# Nanobody replacements against a Toprim domain-containing protein

The target was a Toprim domain-containing protein from Bacillota, possibly just one domain of it: MRGSDKRYAFSLPANGDNTELHLFESAIDLLSYCTLAQLQGKDWRQVHLLSLAGIHGPAADKDESAIPVALLSYLNCYPQIQRLALHLDNDEPGRLAAAMIQQQLGQTYSTVNAPPARKDVNDDLMVYRKQREAASR

The binder began as this nanobody (VHH): QVQLQESGGGLVQAGGSLRLSCAASGYDVDYYLNGWYRQAPGKEREFVAAIIVGGRTKYADSVKGRFTISRDNAKNTVYLQMNSLKPEDTAVYYCAASRRYSGDPDYWGQGTQVTVSS

In silico complex, binder last:
């Protein structure tokens, strides 16, 4: 397999002219977010969803950590985006990547760091399902 | 190899217009911060304008409303449209690029002279 072209990561564009983009580390986390939204009665088609697909690497020096190419490509394709919600993994690499994105884009975009409660969004989905099952007896 | 080549400078009367071009190679302009700086004789180089991801722009206060930065991704070229030129706009104009959106630019062109006469 050739090296991945990080410009073409998995995404689900929003319907219409929606201005909000949600970022995930993996397609599984992105899809788990969609499932959570659906279970909570939210329409996940109202926001842009983008997986960075392991684009952020190890904890590099902030000055050398470039913004993931997939994010740059997406923002160029959808210039209407104004708001970024960061759902990267709740571990040190994920927190460093989120901080770097906020540092570099936060004066241009409205950014919100909203990491999962557990390690990743998929784990949060599993916990949510377990809680719903317990509540229904 | 990143290279930046400015063109479009020259002599123009006050109130006139010029359009500067910066032909870039070795990188894609839509993935970098691209900007224009200028340096008048005996003065420090100063920021003029920048364009970043999504086509968003920033301008120095002294040029807002008169200058417009733009890019053409197909030609990999960045432009500076300068309208309502004043003698104080006289300077060497430099195209610059950075992979990061903070700190000083990583790459510079050779510069193009703009001279605005009274």
């Amino acid at each position: 397999m050739r090296g991945s072209d990080k410009r073409y990561a998995f995404s689900l564009p929003a319907n219409g002219d929606n201005t909000e983009l949600h970022l995930f580390e993996s397609a599984i986390d992105l899809l788990s977010y969609c499932t959570l939204a659906q279970l909570q009665g939210k329409d996940w088609r109202q926001v842009h969803l983008l997986s960075l697909a392991g684009i952020h690497g190890p904890a590099a020096d902030k000055d050398e950590s470039a913004i993931p190419v997939a994010l740059l490509s997406y923002l160029n394709c959808y210039p209407q985006i104004q708001r970024l919600a960061l759902h990267l993994d709740n571990d040190e690499p994920g927190r460093l990547a989120a901080a770097m994105i906020q540092q570099q884009l936060g004066q241009t975009y409205s950014t919100v760091n909203a990491p999962p409660a557990r390690k990743d969004v998929n784990d949060d989905l599993m916990v949510y399902r377990k809680q719903r099952e317990a509540a229904s007896r | 190899q990143v290279q930046l080549q400015e063109s479009g400078g020259g002599l123009v009367q006050a109130g006139g217009s010029l359009r500067l071009s910066c032909a870039a190679s070795g990188y894609d302009v839509d993935y970098y911060l691209n900007g224009w700086y200028r340096q008048a004789p005996g003065k420090e180089r100063e920021f003029v304008a920048a364009i970043i991801v999504g086509g968003r722009t920033k301008y120095a206060d002294s040029v807002k409303g008169r200058f417009t930065i733009s890019r053409d991704n197909a030609k990999n070229t960045v432009y500076l449209q300068m309208n309502s030129l004043k003698p104080e706009d006289t300077a060497v104009y430099y195209c610059a690029a950075s992979r990061r959106y903070s700190g000083d630019p990583d790459y510079w062109g050779q510069g193009t002279q703009v001279t605005v006469s009274s």

Numbering runs sequentially along each chain and follows no antibody scheme. At the outset, CDR1 lay against target Arg7 and the helix bearing Leu72, Ser73 and Asn76. CDR2 spanned that helix and target Thr108 and Tyr109, while CDR3 reached target Gln104 and Leu105. All structures and binding effects here were computed, and none was measured. Each mutant was compared with its parent, the best design up to that point.

## The loops around target Gln104 and Asn76

Ser102→Asn in CDR3 was predicted to diminish binding. The serine had only grazed target Gln104, and the mutant could not be placed reliably on the target, so the contacts offered no explanation.

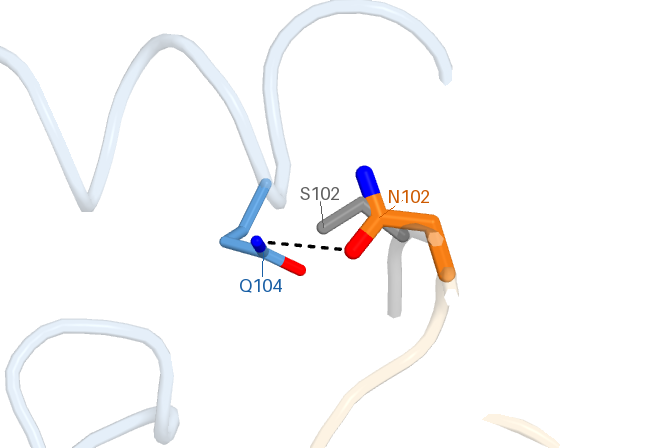
Ser102→Asn beside target Gln104, with the old side chain gray, the new one orange and the target's residues blue. In every panel, a dashed line is a polar contact in that particular model; the description keeps to bonds found in a majority of the models.

With Asp30→Thr in CDR1, computed binding stayed about level, and the parent was kept. Both residues hydrogen-bonded to target Asn76 through their backbone, an interaction that needs no particular side chain.

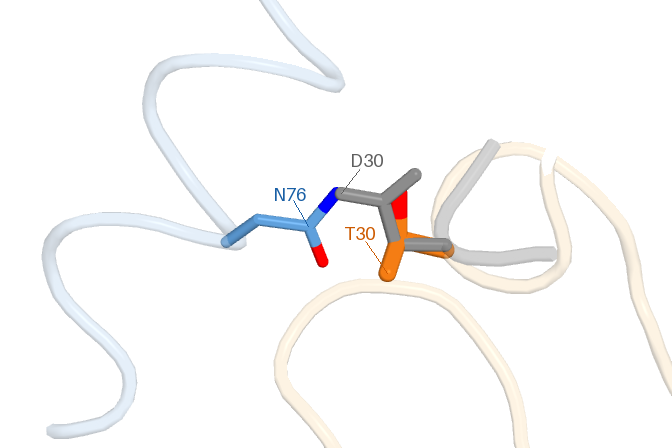
Asp30→Thr next to target Asn76.

The mutant combining Asp28→Tyr in CDR1 with Gly55→Gln in CDR2 was expected to be a stronger binder and became the parent. Neither old residue had held a steady contact. Tyr28 now rested against target Lys6, while Gln55, whose amide can donate and accept hydrogen bonds, packed against and bonded to target Asn76. The nanobody also shifted, bringing its Val2 onto target Pro58 and its Asp30 into a salt bridge with target Lys6. This mutant alone could not apportion the credit.

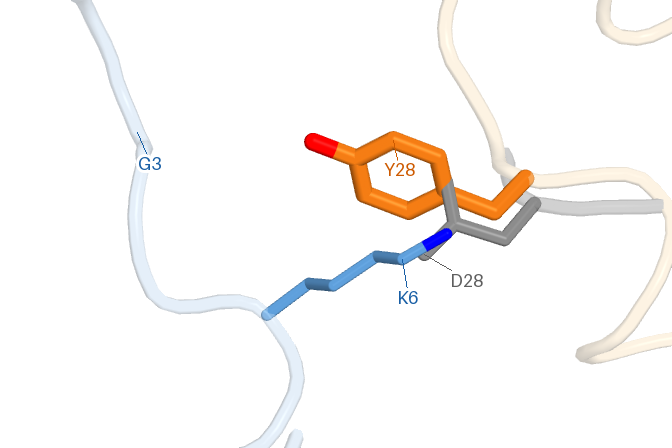
Asp28→Tyr with target Gly3 and Lys6, the old binder superimposed on the new pose.

## CDR1 between target Arg7 and the helix

Tyr31→Leu was expected to reduce affinity. The tyrosine had touched target Lys6, Ile55, Val69 and Ser73, whereas leucine kept the last two and added Arg7. Binder Tyr28 and Asp30 also lost hold of target Lys6, suggesting that the smaller aliphatic side chain supported the loop less well.

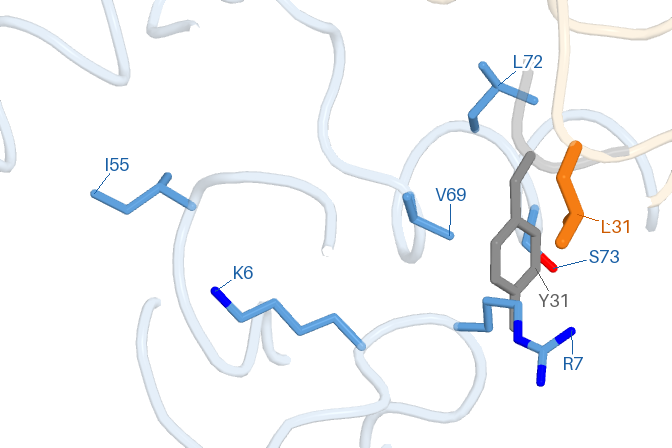
Tyr31→Leu among target Lys6, Arg7, Ile55, Val69, Leu72 and Ser73.

Asp30→Ile together with Tyr31→His was predicted to boost binding, and both were carried forward. Ile30 gave up the salt bridge but kept the backbone bond to target Asn76 and nestled against target Arg7, Tyr8, Ser73 and Asn76. His31 hydrogen-bonded to the backbone of target Arg7, and binder Tyr107 gained a bond to target Asp61. The new packing and hydrogen bonds plausibly outweighed the lost charge pair.

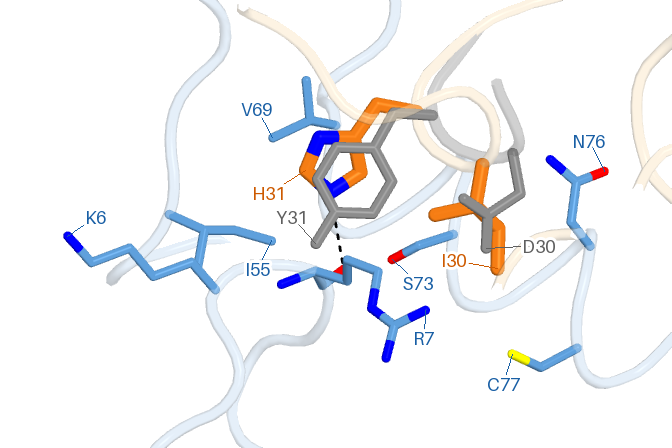
Asp30→Ile and Tyr31→His with target residues including Lys6, Arg7, Val69, Ser73 and Asn76.

Computed binding went up with Leu33→Met, which joined the parent. Leucine had brushed target Leu72, and the longer, more flexible methionine brushed target Ile67 as well. Binder Arg100 also settled against target Ala66. Such light contacts explained little, though methionine may have helped seat CDR3.

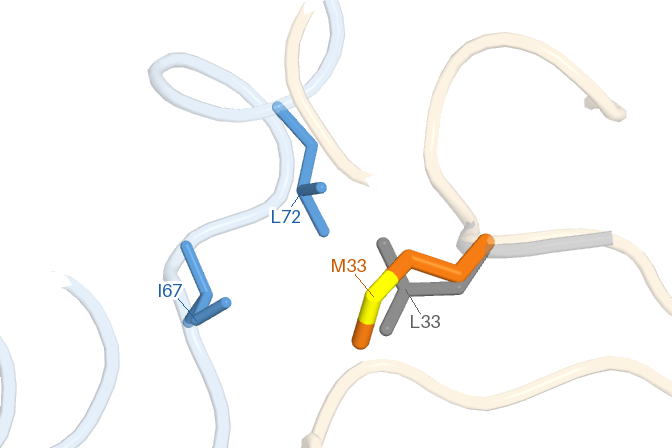
Leu33→Met near target Ile67 and Leu72.

## CDR2 at target Asn76, CDR3 at target Ala66

The reversion Gln55→Gly scored far below the parent. Packing and hydrogen bonds with target Asn76 dwindled to a glancing touch, and binder Val2 and Tyr27 left target Pro58 as Tyr28 left target Lys6. This single replacement showed that Gln55 mattered in its own right in this parent, probably by anchoring CDR2 to the helix.

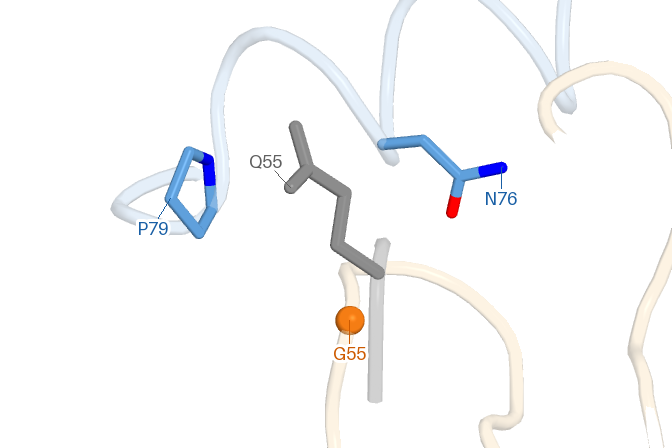
Gln55→Gly beside target Asn76 and Pro79.

Pairing Arg100→Gly with Tyr101→Leu was expected to give a weaker binder. Arg100 had lain along target Ser65 and Ala66, whereas glycine only skimmed target Gln104. Leu101 preserved the backbone bond to target Gln104 but lost the ring's packing there and on target Ile67. Both replacements removed contact surface, so either could have been responsible.

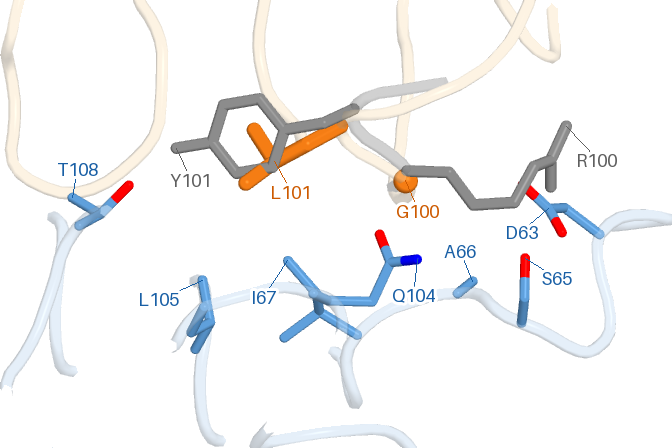
Arg100→Gly and Tyr101→Leu with target residues including Ser65, Ala66, Ile67 and Gln104.

## CDR1 from target Pro58 to Ser73

Tyr27→Val left predicted affinity essentially unchanged and was not adopted. Either side chain lay against target Pro58, so a small hydrophobic group apparently sufficed. Elsewhere, CDR3 gained contacts with target Lys62 and Glu64, while binder Gln55 lost its backbone bond to target Asn76 and Arg100 left target Ala66.

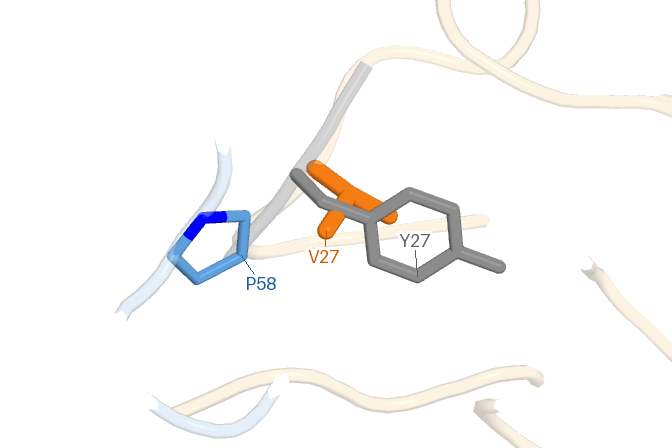
Tyr27→Val against target Pro58.

Computed binding went down with the double reversion Ile30→Asp and His31→Tyr. Tyrosine still bonded to the backbone of target Arg7, but aspartate retained only its backbone bond to target Asn76, and binder Tyr107 lost its bonds to target Asp61. The missing isoleucine packing was a plausible cause, although the two replacements were not separated.

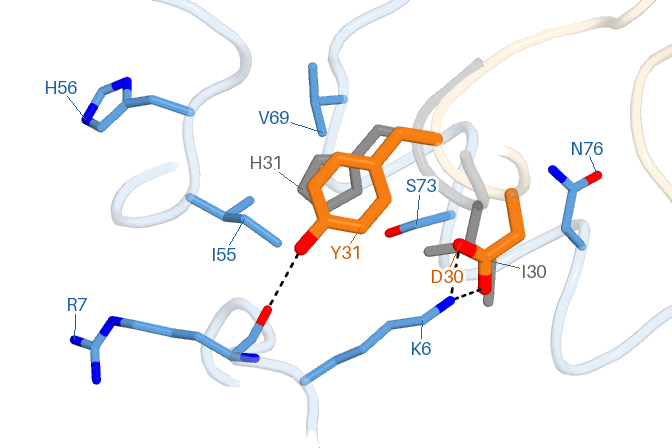
Ile30→Asp and His31→Tyr with target residues including Arg7, Ile55, Val69, Ser73 and Asn76.

Gly26→Ser plus Ile30→Tyr was predicted to diminish binding sharply. Position 26 lost its faint touch on target Pro58. Tyr30 met target Arg7, Val69 and Ser73 but no longer Tyr8 or Asn76, and the nanobody moved. The ring may have been too bulky, or the loop may have needed glycine's flexibility.

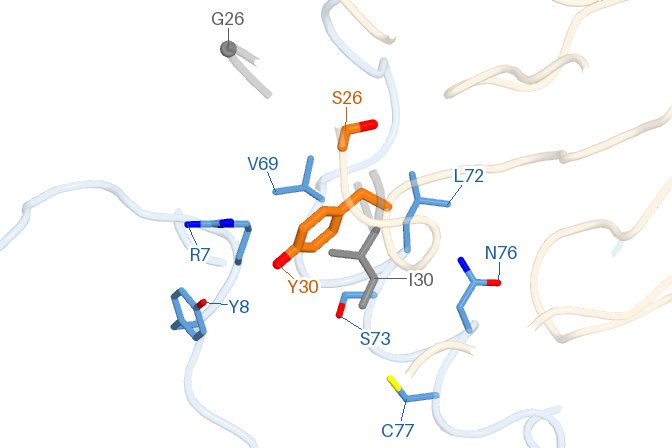
Gly26→Ser and Ile30→Tyr with target residues including Arg7, Tyr8, Val69, Ser73 and Asn76.

## CDR2 near target Tyr109, CDR3 along the acidic loop

The mutant with Arg56→Phe and Arg100→Tyr scored far below the parent. Arg56 had leaned on target Thr108 and hydrogen-bonded to target Tyr109, while Arg100 had covered target Ser65 and Ala66. Both flexible cations became neutral rings, but no dependable model of the complex emerged to show the structural consequences.

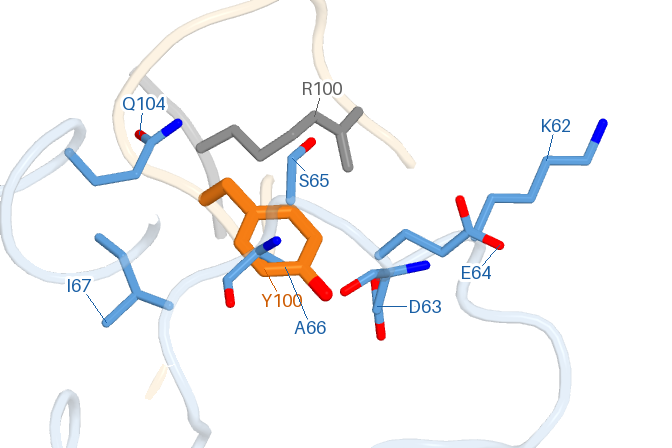
Arg100→Tyr overlaid on the parent's pose, with target Lys62 through Ile67 and Gln104.

Val53→Tyr with Gln55→Thr was expected to reduce affinity. Tyr53 kept valine's contacts with target Leu72, Leu75, Leu105 and Tyr109 and added hydrogen bonds to target Thr108 and the Gln104 backbone. The shorter Thr55, however, touched target Pro79 in place of Asn76. Losing that anchor may have outweighed the additions, consistent with the glycine reversion, though Tyr53 was never tried alone.

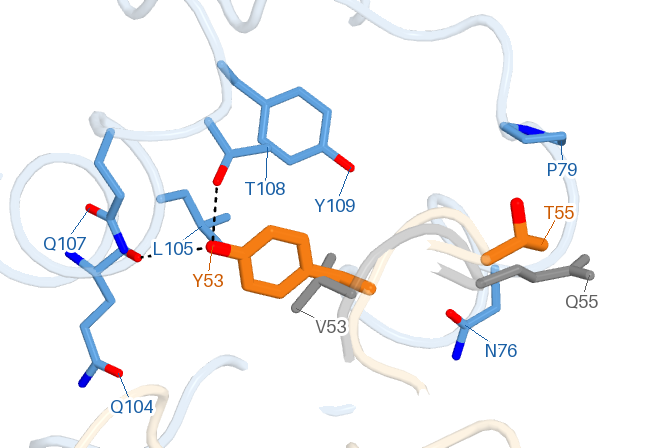
Val53→Tyr and Gln55→Thr with target residues including Asn76, Pro79, Gln104, Thr108 and Tyr109.

On its own, Arg100→Asn sent computed binding steeply down. Asparagine lost the packing on target Ser65 and Ala66 and scarcely reached target Gln104, while the nanobody shifted off target Pro58. Arginine's length, and perhaps its charge near target Asp63 and Glu64, seemed better suited to this loop.

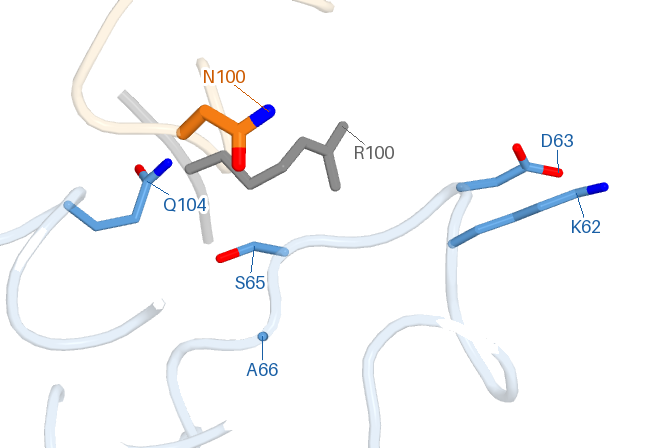
Arg100→Asn with target Lys62, Asp63, Ser65, Ala66 and Gln104.

A much weaker binder was expected from Arg56→Gly combined with Arg100→Gly. The side chains that had met target Thr108, Tyr109, Ser65 and Ala66 were gone, and the mutant's position on the target was uncertain. Gly100 had accompanied a smaller loss earlier, hinting that removing Arg56 added to the cost.

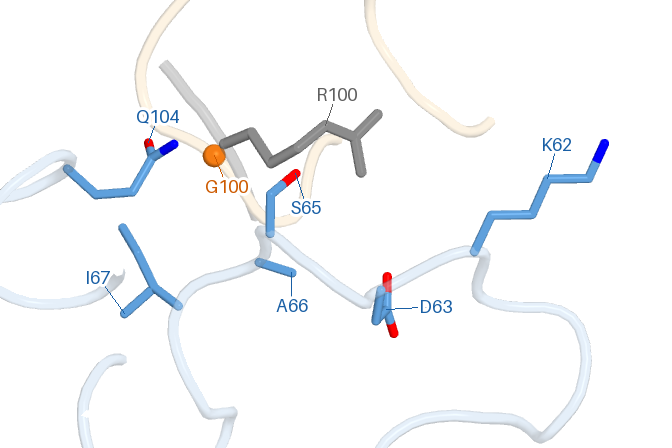
Arg100→Gly overlaid on the parent's pose, with target Lys62, Asp63, Ser65, Ala66, Ile67 and Gln104.

Arg99→Lys was predicted to diminish binding greatly. In the parent, Arg99 formed salt bridges with target Asp61 and Asp63, hydrogen-bonded to the backbone of target Ile67, and lay against target Ala66, Val69 and Leu72. Lysine held no lasting contact, and the pose changed. Charge alone was apparently insufficient, probably because lysine's amine cannot reproduce the hydrogen bonding of a broad, flat guanidinium group.

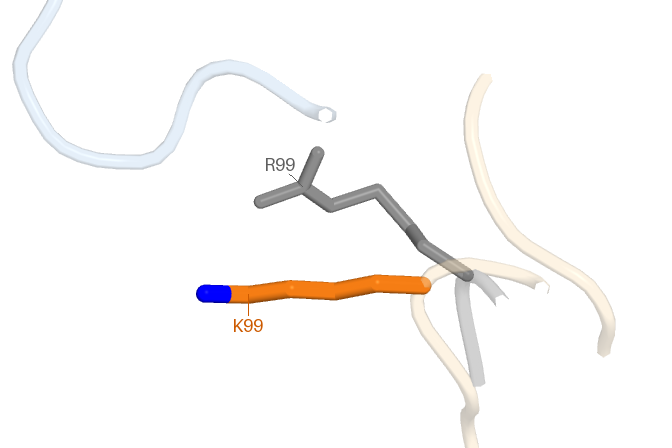
Arg99→Lys with the old binder superimposed on the new pose and no target residue near enough to draw.

Arg56→Trp was expected to reduce affinity by a wide margin. Tryptophan rested on target Thr108 and Tyr109 but lacked arginine's hydrogen bond to the latter. Contacts of binder Val2 and Tyr27 with target Pro58, and of Tyr28 with target Lys6, also disappeared. Aromatic bulk seemed a poor substitute for a flexible, charged donor here.

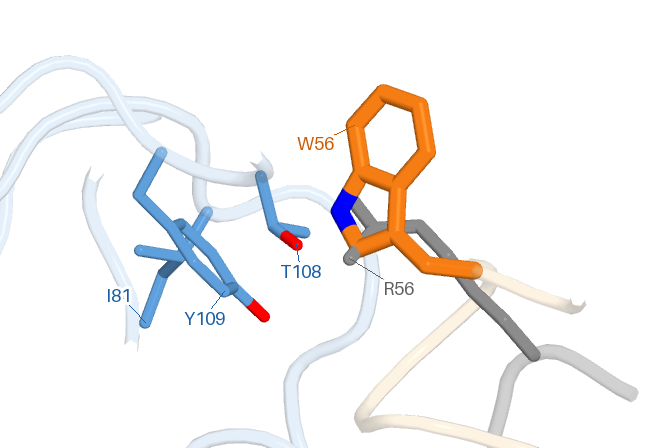
Arg56→Trp beside target Ile81, Thr108 and Tyr109.

## The whole interface

The best design carried Asp28→Tyr, Asp30→Ile, Tyr31→His, Leu33→Met and Gly55→Gln. It was expected to be a far stronger binder than the starting nanobody, and its interface was modelled with confidence.

Its sequence was: QVQLQESGGGLVQAGGSLRLSCAASGYYVIHYMNGWYRQAPGKEREFVAAIIVGQRTKYADSVKGRFTISRDNAKNTVYLQMNSLKPEDTAVYYCAASRRYSGDPDYWGQGTQVTVSS

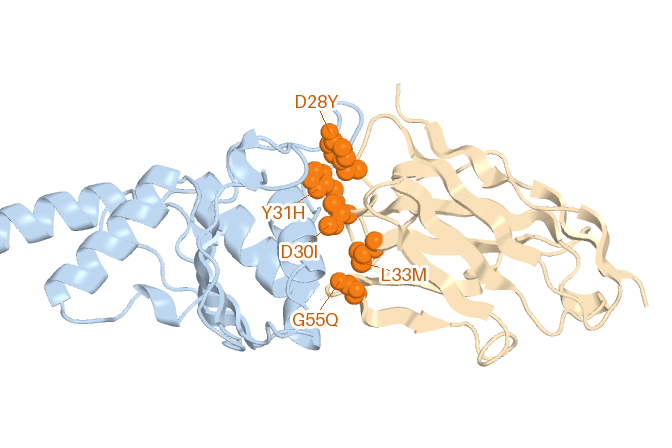
The final complex, with the target pale blue, the binder pale orange and the side chains that differ from the start as orange spheres.

In CDR3, the predictions favored Arg99 to bridge target Asp61 and Asp63, Arg100 along target Ser65 and Ala66, and tyrosines at 101 and 107 against target Gln104 and Asp61. In CDR2, they favored a long amide at 55 for target Asn76 and arginine at 56 for target Tyr109, with Val53 covering the target's leucine-rich patch. In CDR1, they favored branched, hydrophobic Ile30 paired with His31 near target Arg7, along with flexible Met33. Tyr28 added packing but was never tested alone, and position 27 accepted either tyrosine or valine.

The predictions argued against replacing the arginines at 56, 99 and 100, even with lysine at 99, and against shortening Gln55. They also disfavored Leu31, Asn102 and the pairing of Ser26 with Tyr30. Several of the largest predicted losses coincided with the binder letting go of target Pro58 and Lys6, so the favored designs held that edge together with the helix and the acidic loop.